# Design review: a minibinder for a Legionellales phosphatase

The starting design is a 65-residue minibinder that lays its second and third helices, and the loop between them, across a mostly helical face of a phosphatase from unclassified Legionellales.

Target sequence: MRWYFALLGFFATALCADTIDNYVNISNHITTMEMKADRDSQTWARSARNVLAITNESIAETLLETNRIAANAGHPLFCMPQKLTLDASTIRNLLDKALKANPELQSSKDRPTISEIATLAVIEAFPCQKTARYNALKGFDNTSTMQHKEG

Starting binder: MRSVRRRVRRLLRRFEGDPDFERIVELLYDRLDKNPEEFPDDEDFLSFFLYLVSNALEIYRAARR

Computed backbone of the complex, before any changes:
């Protein structure tokens, strides 16, 4: 069996961003194949993991570049700590975390994409805390409308 | 091989001089080009590249809202 067939079936809708349920199904299948003893299953699983890593790395690179553009316009979407870079493993962990917190995403009729989920997860995970310093310089113009629960 | 590069250039023309997105697409191409073992066939390479571009477009459009 050619591994390209298995990967091609995964990317048969390459013009559409991958849905989270497809991502989960592929991730579960990788785990299943890794537990098999035969070389073909192990080779497929290794290759599929690399393809997912390339996917997640490209999402990270796109987010970083998009954020650079937004930051140059004065409105960064997220702020990475200096010692941390956004990479494939971070995207994978954020997707896994989002799925654990929101299991309904796998069965949603809206079928959110991994790109949508990763974008929101990165924005939430890396808020721009420096806005507190900026707000302090501008005074308290936001305090009169504060609802400090569920912000 | 020459077919993949020409098809990528044709894709870039559809974004009509958006140099920021063209830069993103170039990063994606370079990412894929570093992993030739995973995409030995030109059609596999192009299909996966288009998938990466569609992910990137979704992210890019969401950020510009």
């Amino acid at each position: 069996m050619r591994w390209y067939f298995a990967l091609l079936g995964f990317f048969a809708t390459a013009l559409c961003a991958d849905t989270i349920d497809n991502y989960v199904n592929i991730s579960n299948h990788i785990t299943t194949m890794e537990m098999k003893a035969d070389r073909d299953s192990q080779t497929w699983a290794r290759s599929a993991r690399n393809v997912l890593a390339i996917t997640n790395e490209s999402i990270a690179e796109t987010l970083l570049e998009t954020n650079r553009i937004a930051a140059n316009a004065g409105h960064p979407l997220f702020c990475m700590p200096q010692k941390l870079t956004l990479d494939a493993s971070t995207i994978r962990n954020l997707l896994d975390k989002a799925l654990k917190a929101n299991p309904e995403l796998q069965s949603s009729k809206d079928r959110p994409t991994i790109s949508e989920i990763a974008t929101l997860a990165v924005i939430e995970a890396f808020p721009c805390q420096k806005t507190a310093r900026y707000n302090a310089l501008k005074g308290f113009d936001n305090t009169s409308t504060m609802q400090h629960k569920e912000g | 091989m020459r077919s993949v590069r020409r098809r990528v250039r044709r894709l870039l023309r559809r974004f009509e001089g958006d140099p920021d997105f063209e830069r993103i697409v170039e990063l994606l191409y370079d990412r894929l080009d570093k992993n030739p073992e995973e995409f030995p066939d030109d059609e596999d390479f192009l299909s996966f590249f288009l998938y990466l571009v569609s992910n990137a477009l979704e992210i890019y459009r969401a950020a510009r809202r």

Binder helix 2 follows the target helix that runs through I54, S58, E65 and I69. Along it, binder R31 forms salt bridges with target E57 and E61, and binder R23 pairs with target E65. In the binder's loop, E38 hydrogen-bonds to target S47 and N50. Helix 3 supplies much of the nonpolar contact, with binder I59 nestled among target I59, T62, L63 and S115.

Every structure and every effect on binding described here is a computational prediction, with no measurement behind it. Each candidate is built on and compared with the best design so far, called the reference. Changes always refer to binder residues.

## 1. D44E

D44E is predicted to weaken binding greatly. In the reference, binder D44 lies early in helix 3 and only grazes target L8. Glutamate keeps the charge and adds one methylene, yet the binder can no longer be placed with confidence. So faint a contact does not explain so large a loss.

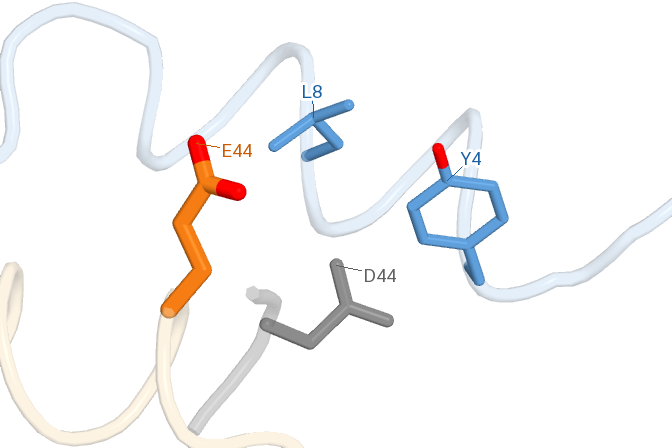
D44E laid onto the reference pose near target Y4 and L8, with the old side chain gray, the new one orange and target residues blue. The close-ups each come from a single predicted structure, whose polar contacts are dashed; some don't hold up in repeat predictions, and the text doesn't count them.

## 2. R31G

With R31G, the modelled interface deteriorates sharply, leaving no reliable pose. Binder R31, in helix 2, lies against target I54 and E57 and pairs its charge with target E57 and E61. Glycine offers no side chain to cover this surface and also favors helices poorly, and either effect could contribute.

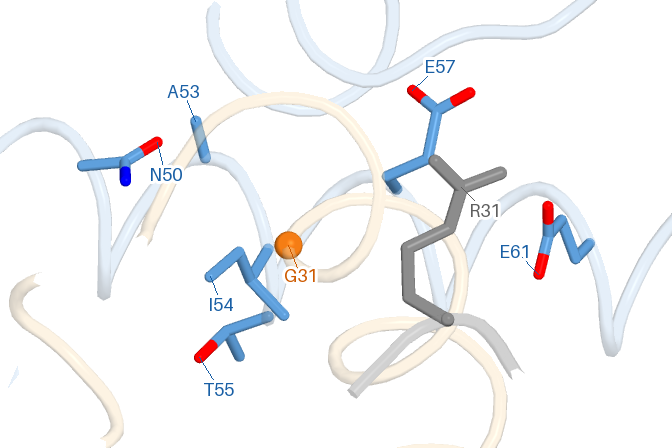
R31G overlaid on the reference pose, with target N50, A53, I54, T55, E57 and E61.

## 3. S54E

The S54E candidate is expected to be a much weaker binder. Binder S54, in helix 3, has no consistent partner in the reference, and the glutamate version finds no dependable placement. A larger, charged group may be hard to accommodate here, although no lost contact at this position accounts for the result.

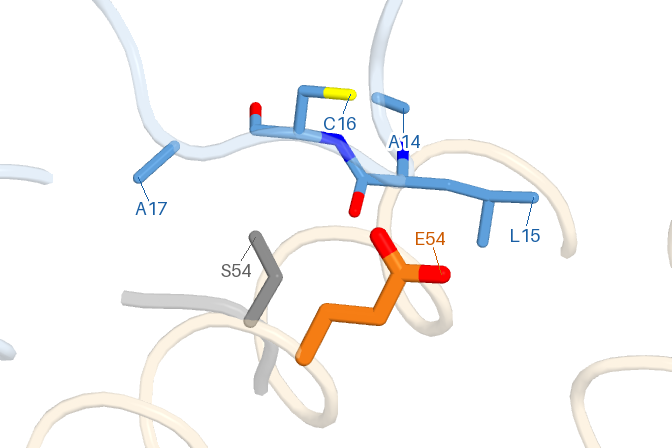
S54E superimposed on the reference pose beside target A14, L15, C16 and A17.

## 4. S54F

Predicted affinity decreases steeply with S54F. Unlike the serine, the phenylalanine reaches target L15, but the binder shifts: its Y51 leaves target A17 and D18 and also meets target L15. The ring seems to gain its contact at the expense of the original seating. Together with S54E, this suggests that the position suits a small residue.

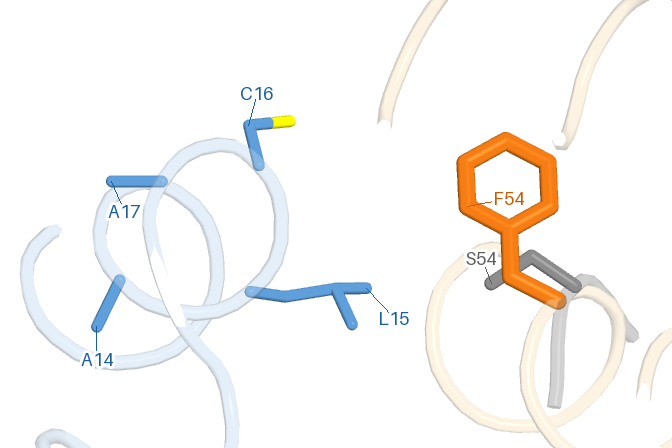
S54F with target A14, L15, C16 and A17.

## 5. E37F/D44P

E37F/D44P is predicted to weaken binding. Binder E37, in the loop, has no lasting contact, whereas F37 lies against target S47, V51 and I54. Binder P44 sits more firmly on target L8 than the aspartate does, and binder P40, L52 and E58 pick up target Y4, T55 and S115, respectively.

Against these gains, binder E38 loses its hydrogen bonds to target S47 and N50, and binder Y51 loses target A17. The added packing may not repay the lost polar contacts, but neither change is tested alone.

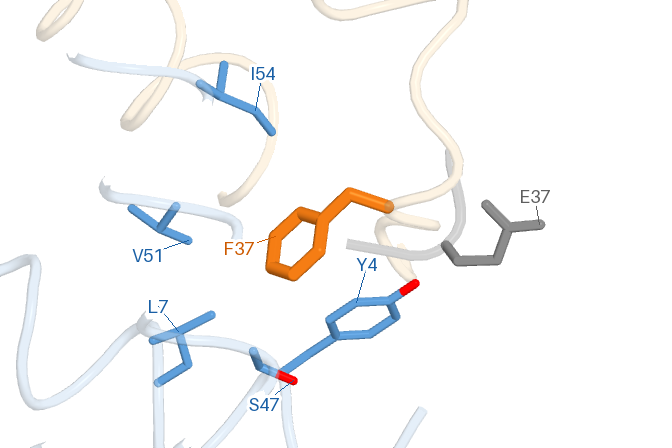
E37F with target Y4, L7, S47, V51 and I54.

## 6. L32Y/F48M

The modelled interface deteriorates severely with L32Y/F48M. In the reference, binder L32 in helix 2 just brushes target I54, while binder F48 in helix 3 rests on target V51. The candidate has no trustworthy pose. Tyrosine may crowd this nonpolar patch, or flexible methionine may cover it less well than a flat ring; their effects cannot be separated.

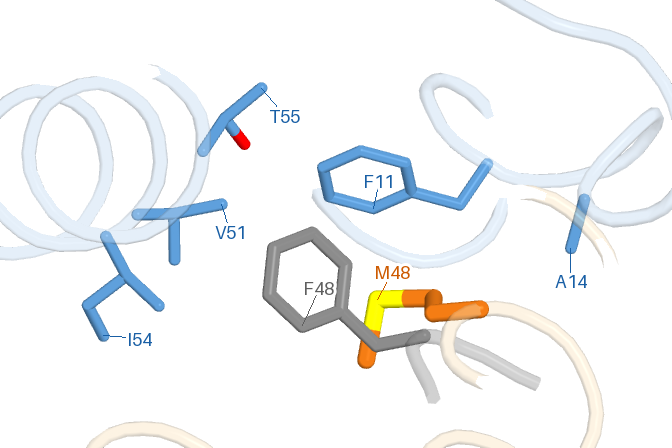
F48M laid onto the reference pose among target F11, A14, V51, I54 and T55.

## 7. I24T/F39V

I24T/F39V brings a large decrease in predicted affinity. Binder I24 in helix 2 leans on target E65, and binder F39 in the loop lightly touches target V51 and I54. Both replacements remove nonpolar bulk, and the binding arrangement becomes uncertain. That bulk may support the interface or the binder's own fold, and either change could be responsible.

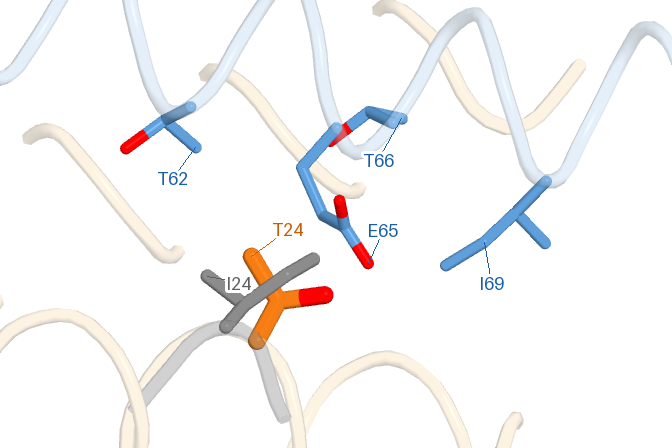
I24T with target T62, E65, T66 and I69.

## 8. N55S

N55S is expected to give a far weaker binder. Binder N55, midway along helix 3, hydrogen-bonds to target S115, while the serine version cannot be positioned reliably. Serine is also polar but is shorter, so the reach and shape of the amide probably matter at this site.

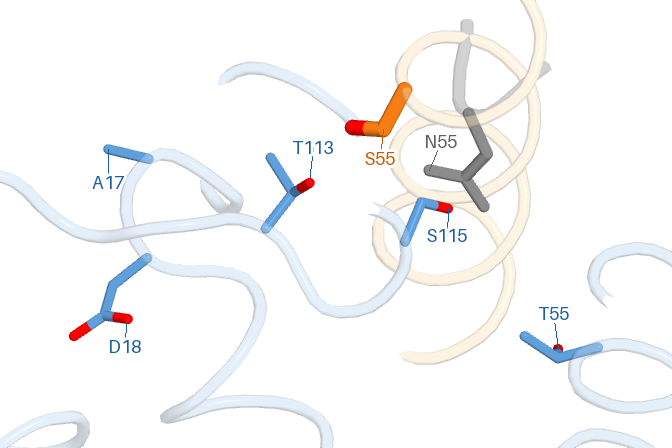
N55S with target A17, D18, T55, T113 and S115.

## 9. R23L

R23L is predicted to weaken binding substantially, and no convincing pose remains. Binder R23 in helix 2 forms a salt bridge with target E65 while sitting near the like charge of target R68. Leucine removes both the attraction and the possible repulsion. The outcome suggests that the salt bridge is worth more than relief from the neighboring positive charge.

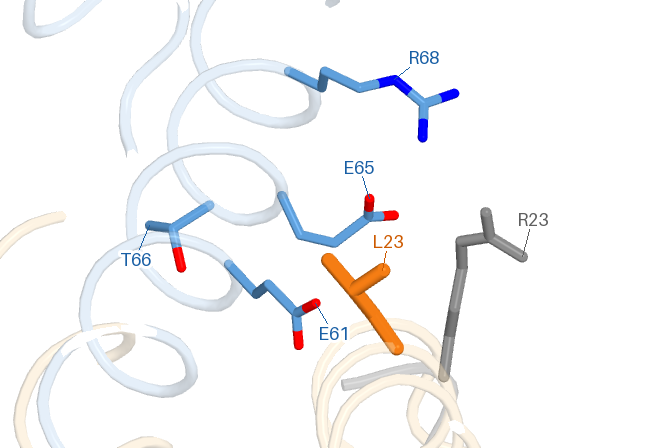
R23L overlaid on the reference pose near target E61, E65, T66 and R68.

## 10. D44E/A63V

Predicted affinity decreases markedly with D44E/A63V. Binder D44 skims target L8, and binder A63, near the end of helix 3, fits against target T66 and L77. The candidate has no well-defined placement. A branched valine might crowd the alanine's site, but D44E alone already causes a large loss, so little can be concluded about A63V.

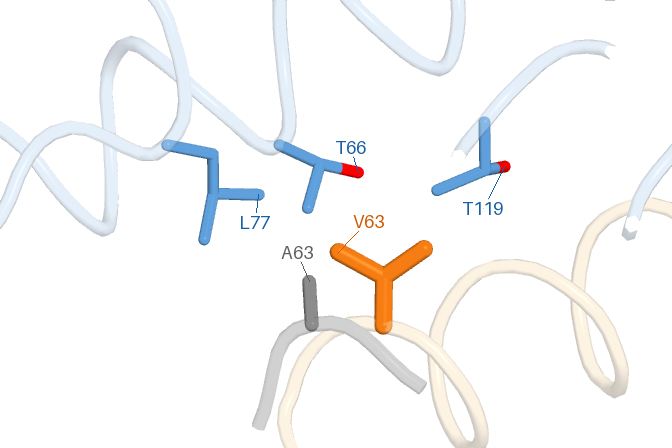
A63V superimposed on the reference pose with target T66, L77 and T119.

## 11. A56Y

With A56Y, the modelled interface deteriorates drastically. The methyl group of binder A56, in helix 3, sits directly against target T62. With tyrosine there, the complex is no longer predicted with confidence. The likely reason is that the helices approach too closely to admit an aromatic ring.

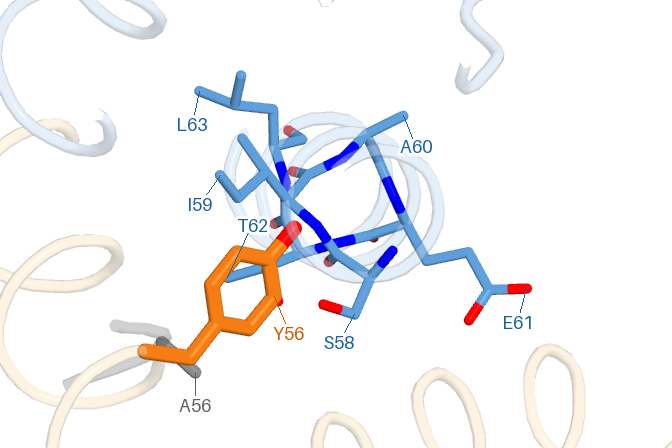
A56Y laid onto the reference pose beside target S58, I59, A60, E61, T62 and L63.

## 12. L28F

The L28F candidate is expected to be a much weaker binder. Binder L28 in helix 2 meets target S58, as does binder L52 from helix 3. Phenylalanine preserves the nonpolar character but yields no secure pose, which suggests that shape and size matter where these helices converge.

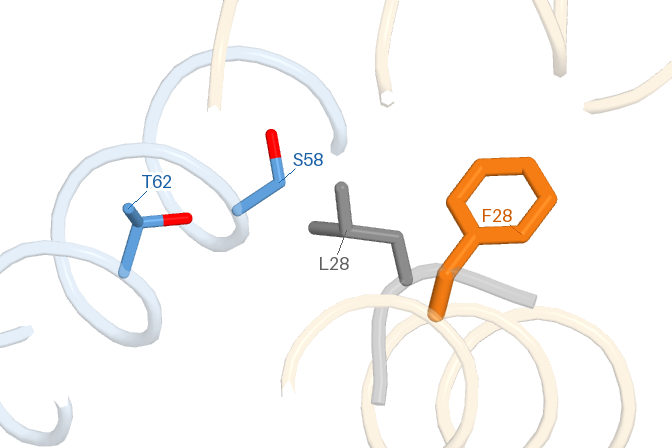
L28F overlaid on the reference pose with target S58 and T62.

## 13. S47M

S47M is predicted to weaken binding greatly. Binder S47, in helix 3, makes no regular contact, and methionine extends to target F11. Methionine against an aromatic ring is usually a favorable pairing, so the contacts do not explain the loss. The starting design is still the reference.

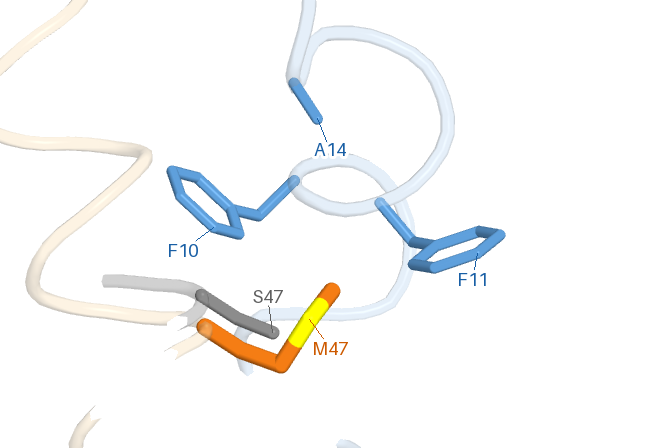
S47M with target F10, F11 and A14.

## 14. R31I

R31I is predicted to strengthen binding, and this candidate becomes the reference. The arginine's salt bridges to target E57 and E61 disappear, along with its contact with target I54. Isoleucine instead fits against target E57, S58 and E61. Elsewhere, binder Y51 gains a hydrogen bond to target D18 and leaves target A17, while binder N55 loses its hydrogen bond to target S115.

Glutamates have nonpolar methylene groups below their charged tips, and a compact hydrophobic side chain can rest on these. Read alongside R31G, the result suggests that binder position 31 needs a side chain that fills the space, and that a positive charge is dispensable.

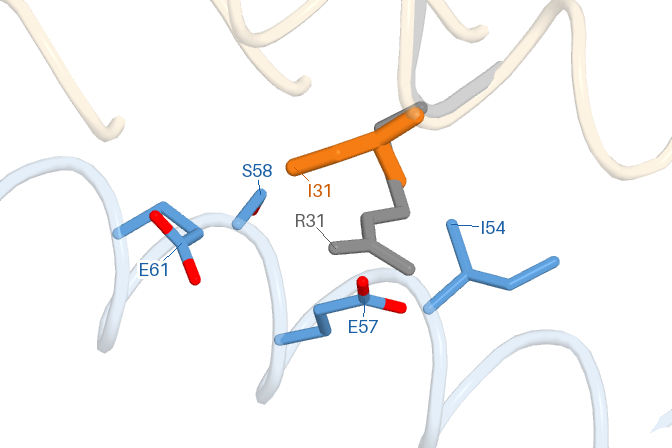
R31I with target I54, E57, S58 and E61.

## 15. L50E/A62L

The modelled interface improves with L50E/A62L, and both changes join R31I in the reference. Neither original residue, both in helix 3, has a consistent target partner. Binder L62 now lies against target E116, whereas binder E50 only brushes target L15. Binder R23 also settles against target E65.

The leucine makes the more evident new contact, again placing a branched nonpolar side chain against a glutamate. However, E50 could help by putting a polar group at the rim of the interface, so the gain belongs to the pair.

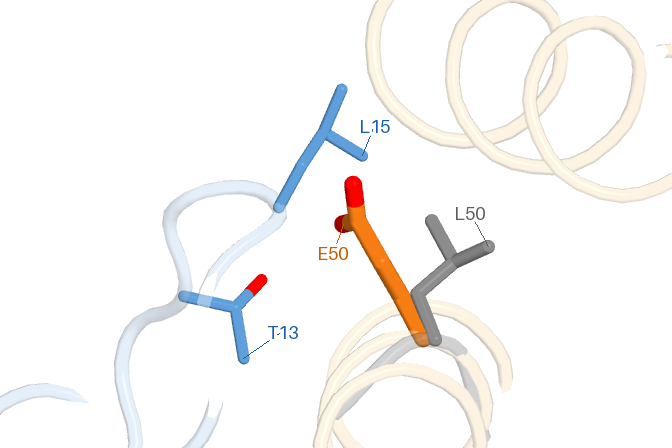
L50E with target T13 and L15.

## 16. A63G

Predicted affinity decreases sharply with A63G. In the current reference, binder A63 touches target T66 from the end of helix 3. Glycine removes the methyl group, and the binder's placement becomes unreliable. Lost packing and fraying of the helix end are both plausible causes.

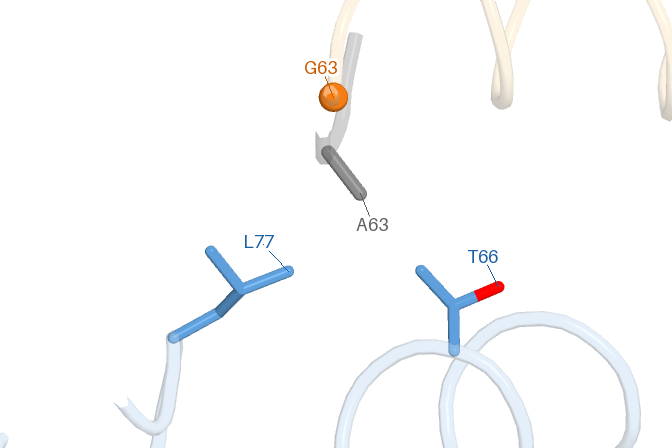
A63G laid onto the reference pose near target T66 and L77.

## 17. P40K/R64L

P40K/R64L is expected to give a weaker binder and is not carried forward. Binder position 40, in the loop, has no persistent contact as either proline or lysine. At the end of helix 3, binder L64 reaches target T66, I69 and A70, where the arginine has no regular partner.

Meanwhile, binder E38, F39 and F48 lose their packing against target S47, I54 and F11, respectively. Removing the proline may loosen the loop, or the new leucine may tilt the binder; this pair cannot distinguish the two.

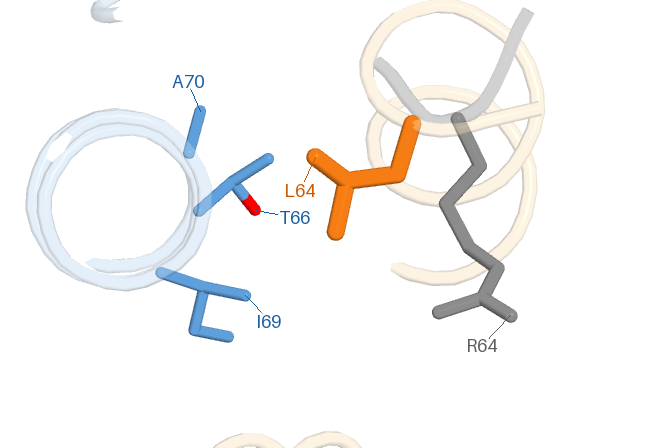
R64L with target T66, I69 and A70.

## The final design and what this target wants

The best design is candidate 15, which carries R31I/L50E/A62L. It has a confidently modelled interface and is predicted to bind more strongly than the starting design.

Final binder: MRSVRRRVRRLLRRFEGDPDFERIVELLYDILDKNPEEFPDDEDFLSFFEYLVSNALEIYRLARR

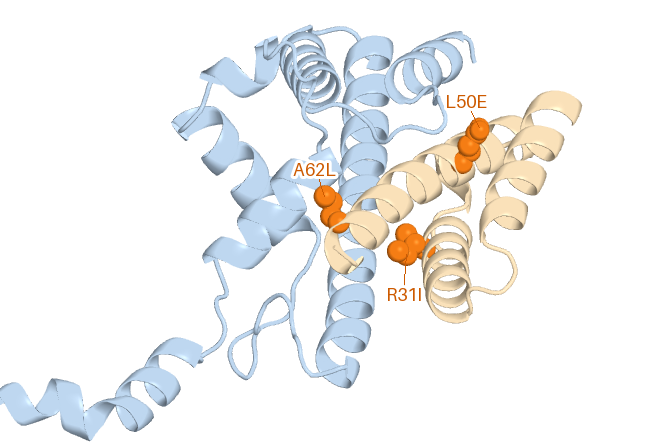
The whole final complex, with the target pale blue, the binder pale orange and side chains that differ from the start shown as orange spheres.

The predictions favor a close fit along the target helix from I54 to I69. On binder helix 2, I24, L27, L28 and I31 provide medium-sized aliphatic side chains. Charge is best judged site by site: arginine is preferred to leucine at binder position 23, opposite target E65, but isoleucine is preferred to arginine at position 31, despite its acidic neighbors.

On binder helix 3, F48 covers target F11, V51 and I54, while binder L52 and I59 continue the nonpolar strip. Alanine suits binder positions 56 and 63, facing target T62 and T66. Binder E50 and L62 are favored as a pair.

Polar side chains flank this strip in the final model. Binder E38 hydrogen-bonds to target S47 and N50, binder Y51 to target D18, and binder E58 to target T113. Binder S54 and N55 bond to the target backbone at A14 and D18, respectively, and the predictions favor keeping the small serine and the longer amide.

The changes they disfavor in the binder are aromatic rings at 28, 54 and 56, glycine at 31 and 63, glutamate at 44 and 54, and methionine at 47. Several candidates gain a nonpolar contact and still lose predicted affinity, so added packing looks most promising when the loop and the existing helix contacts stay seated.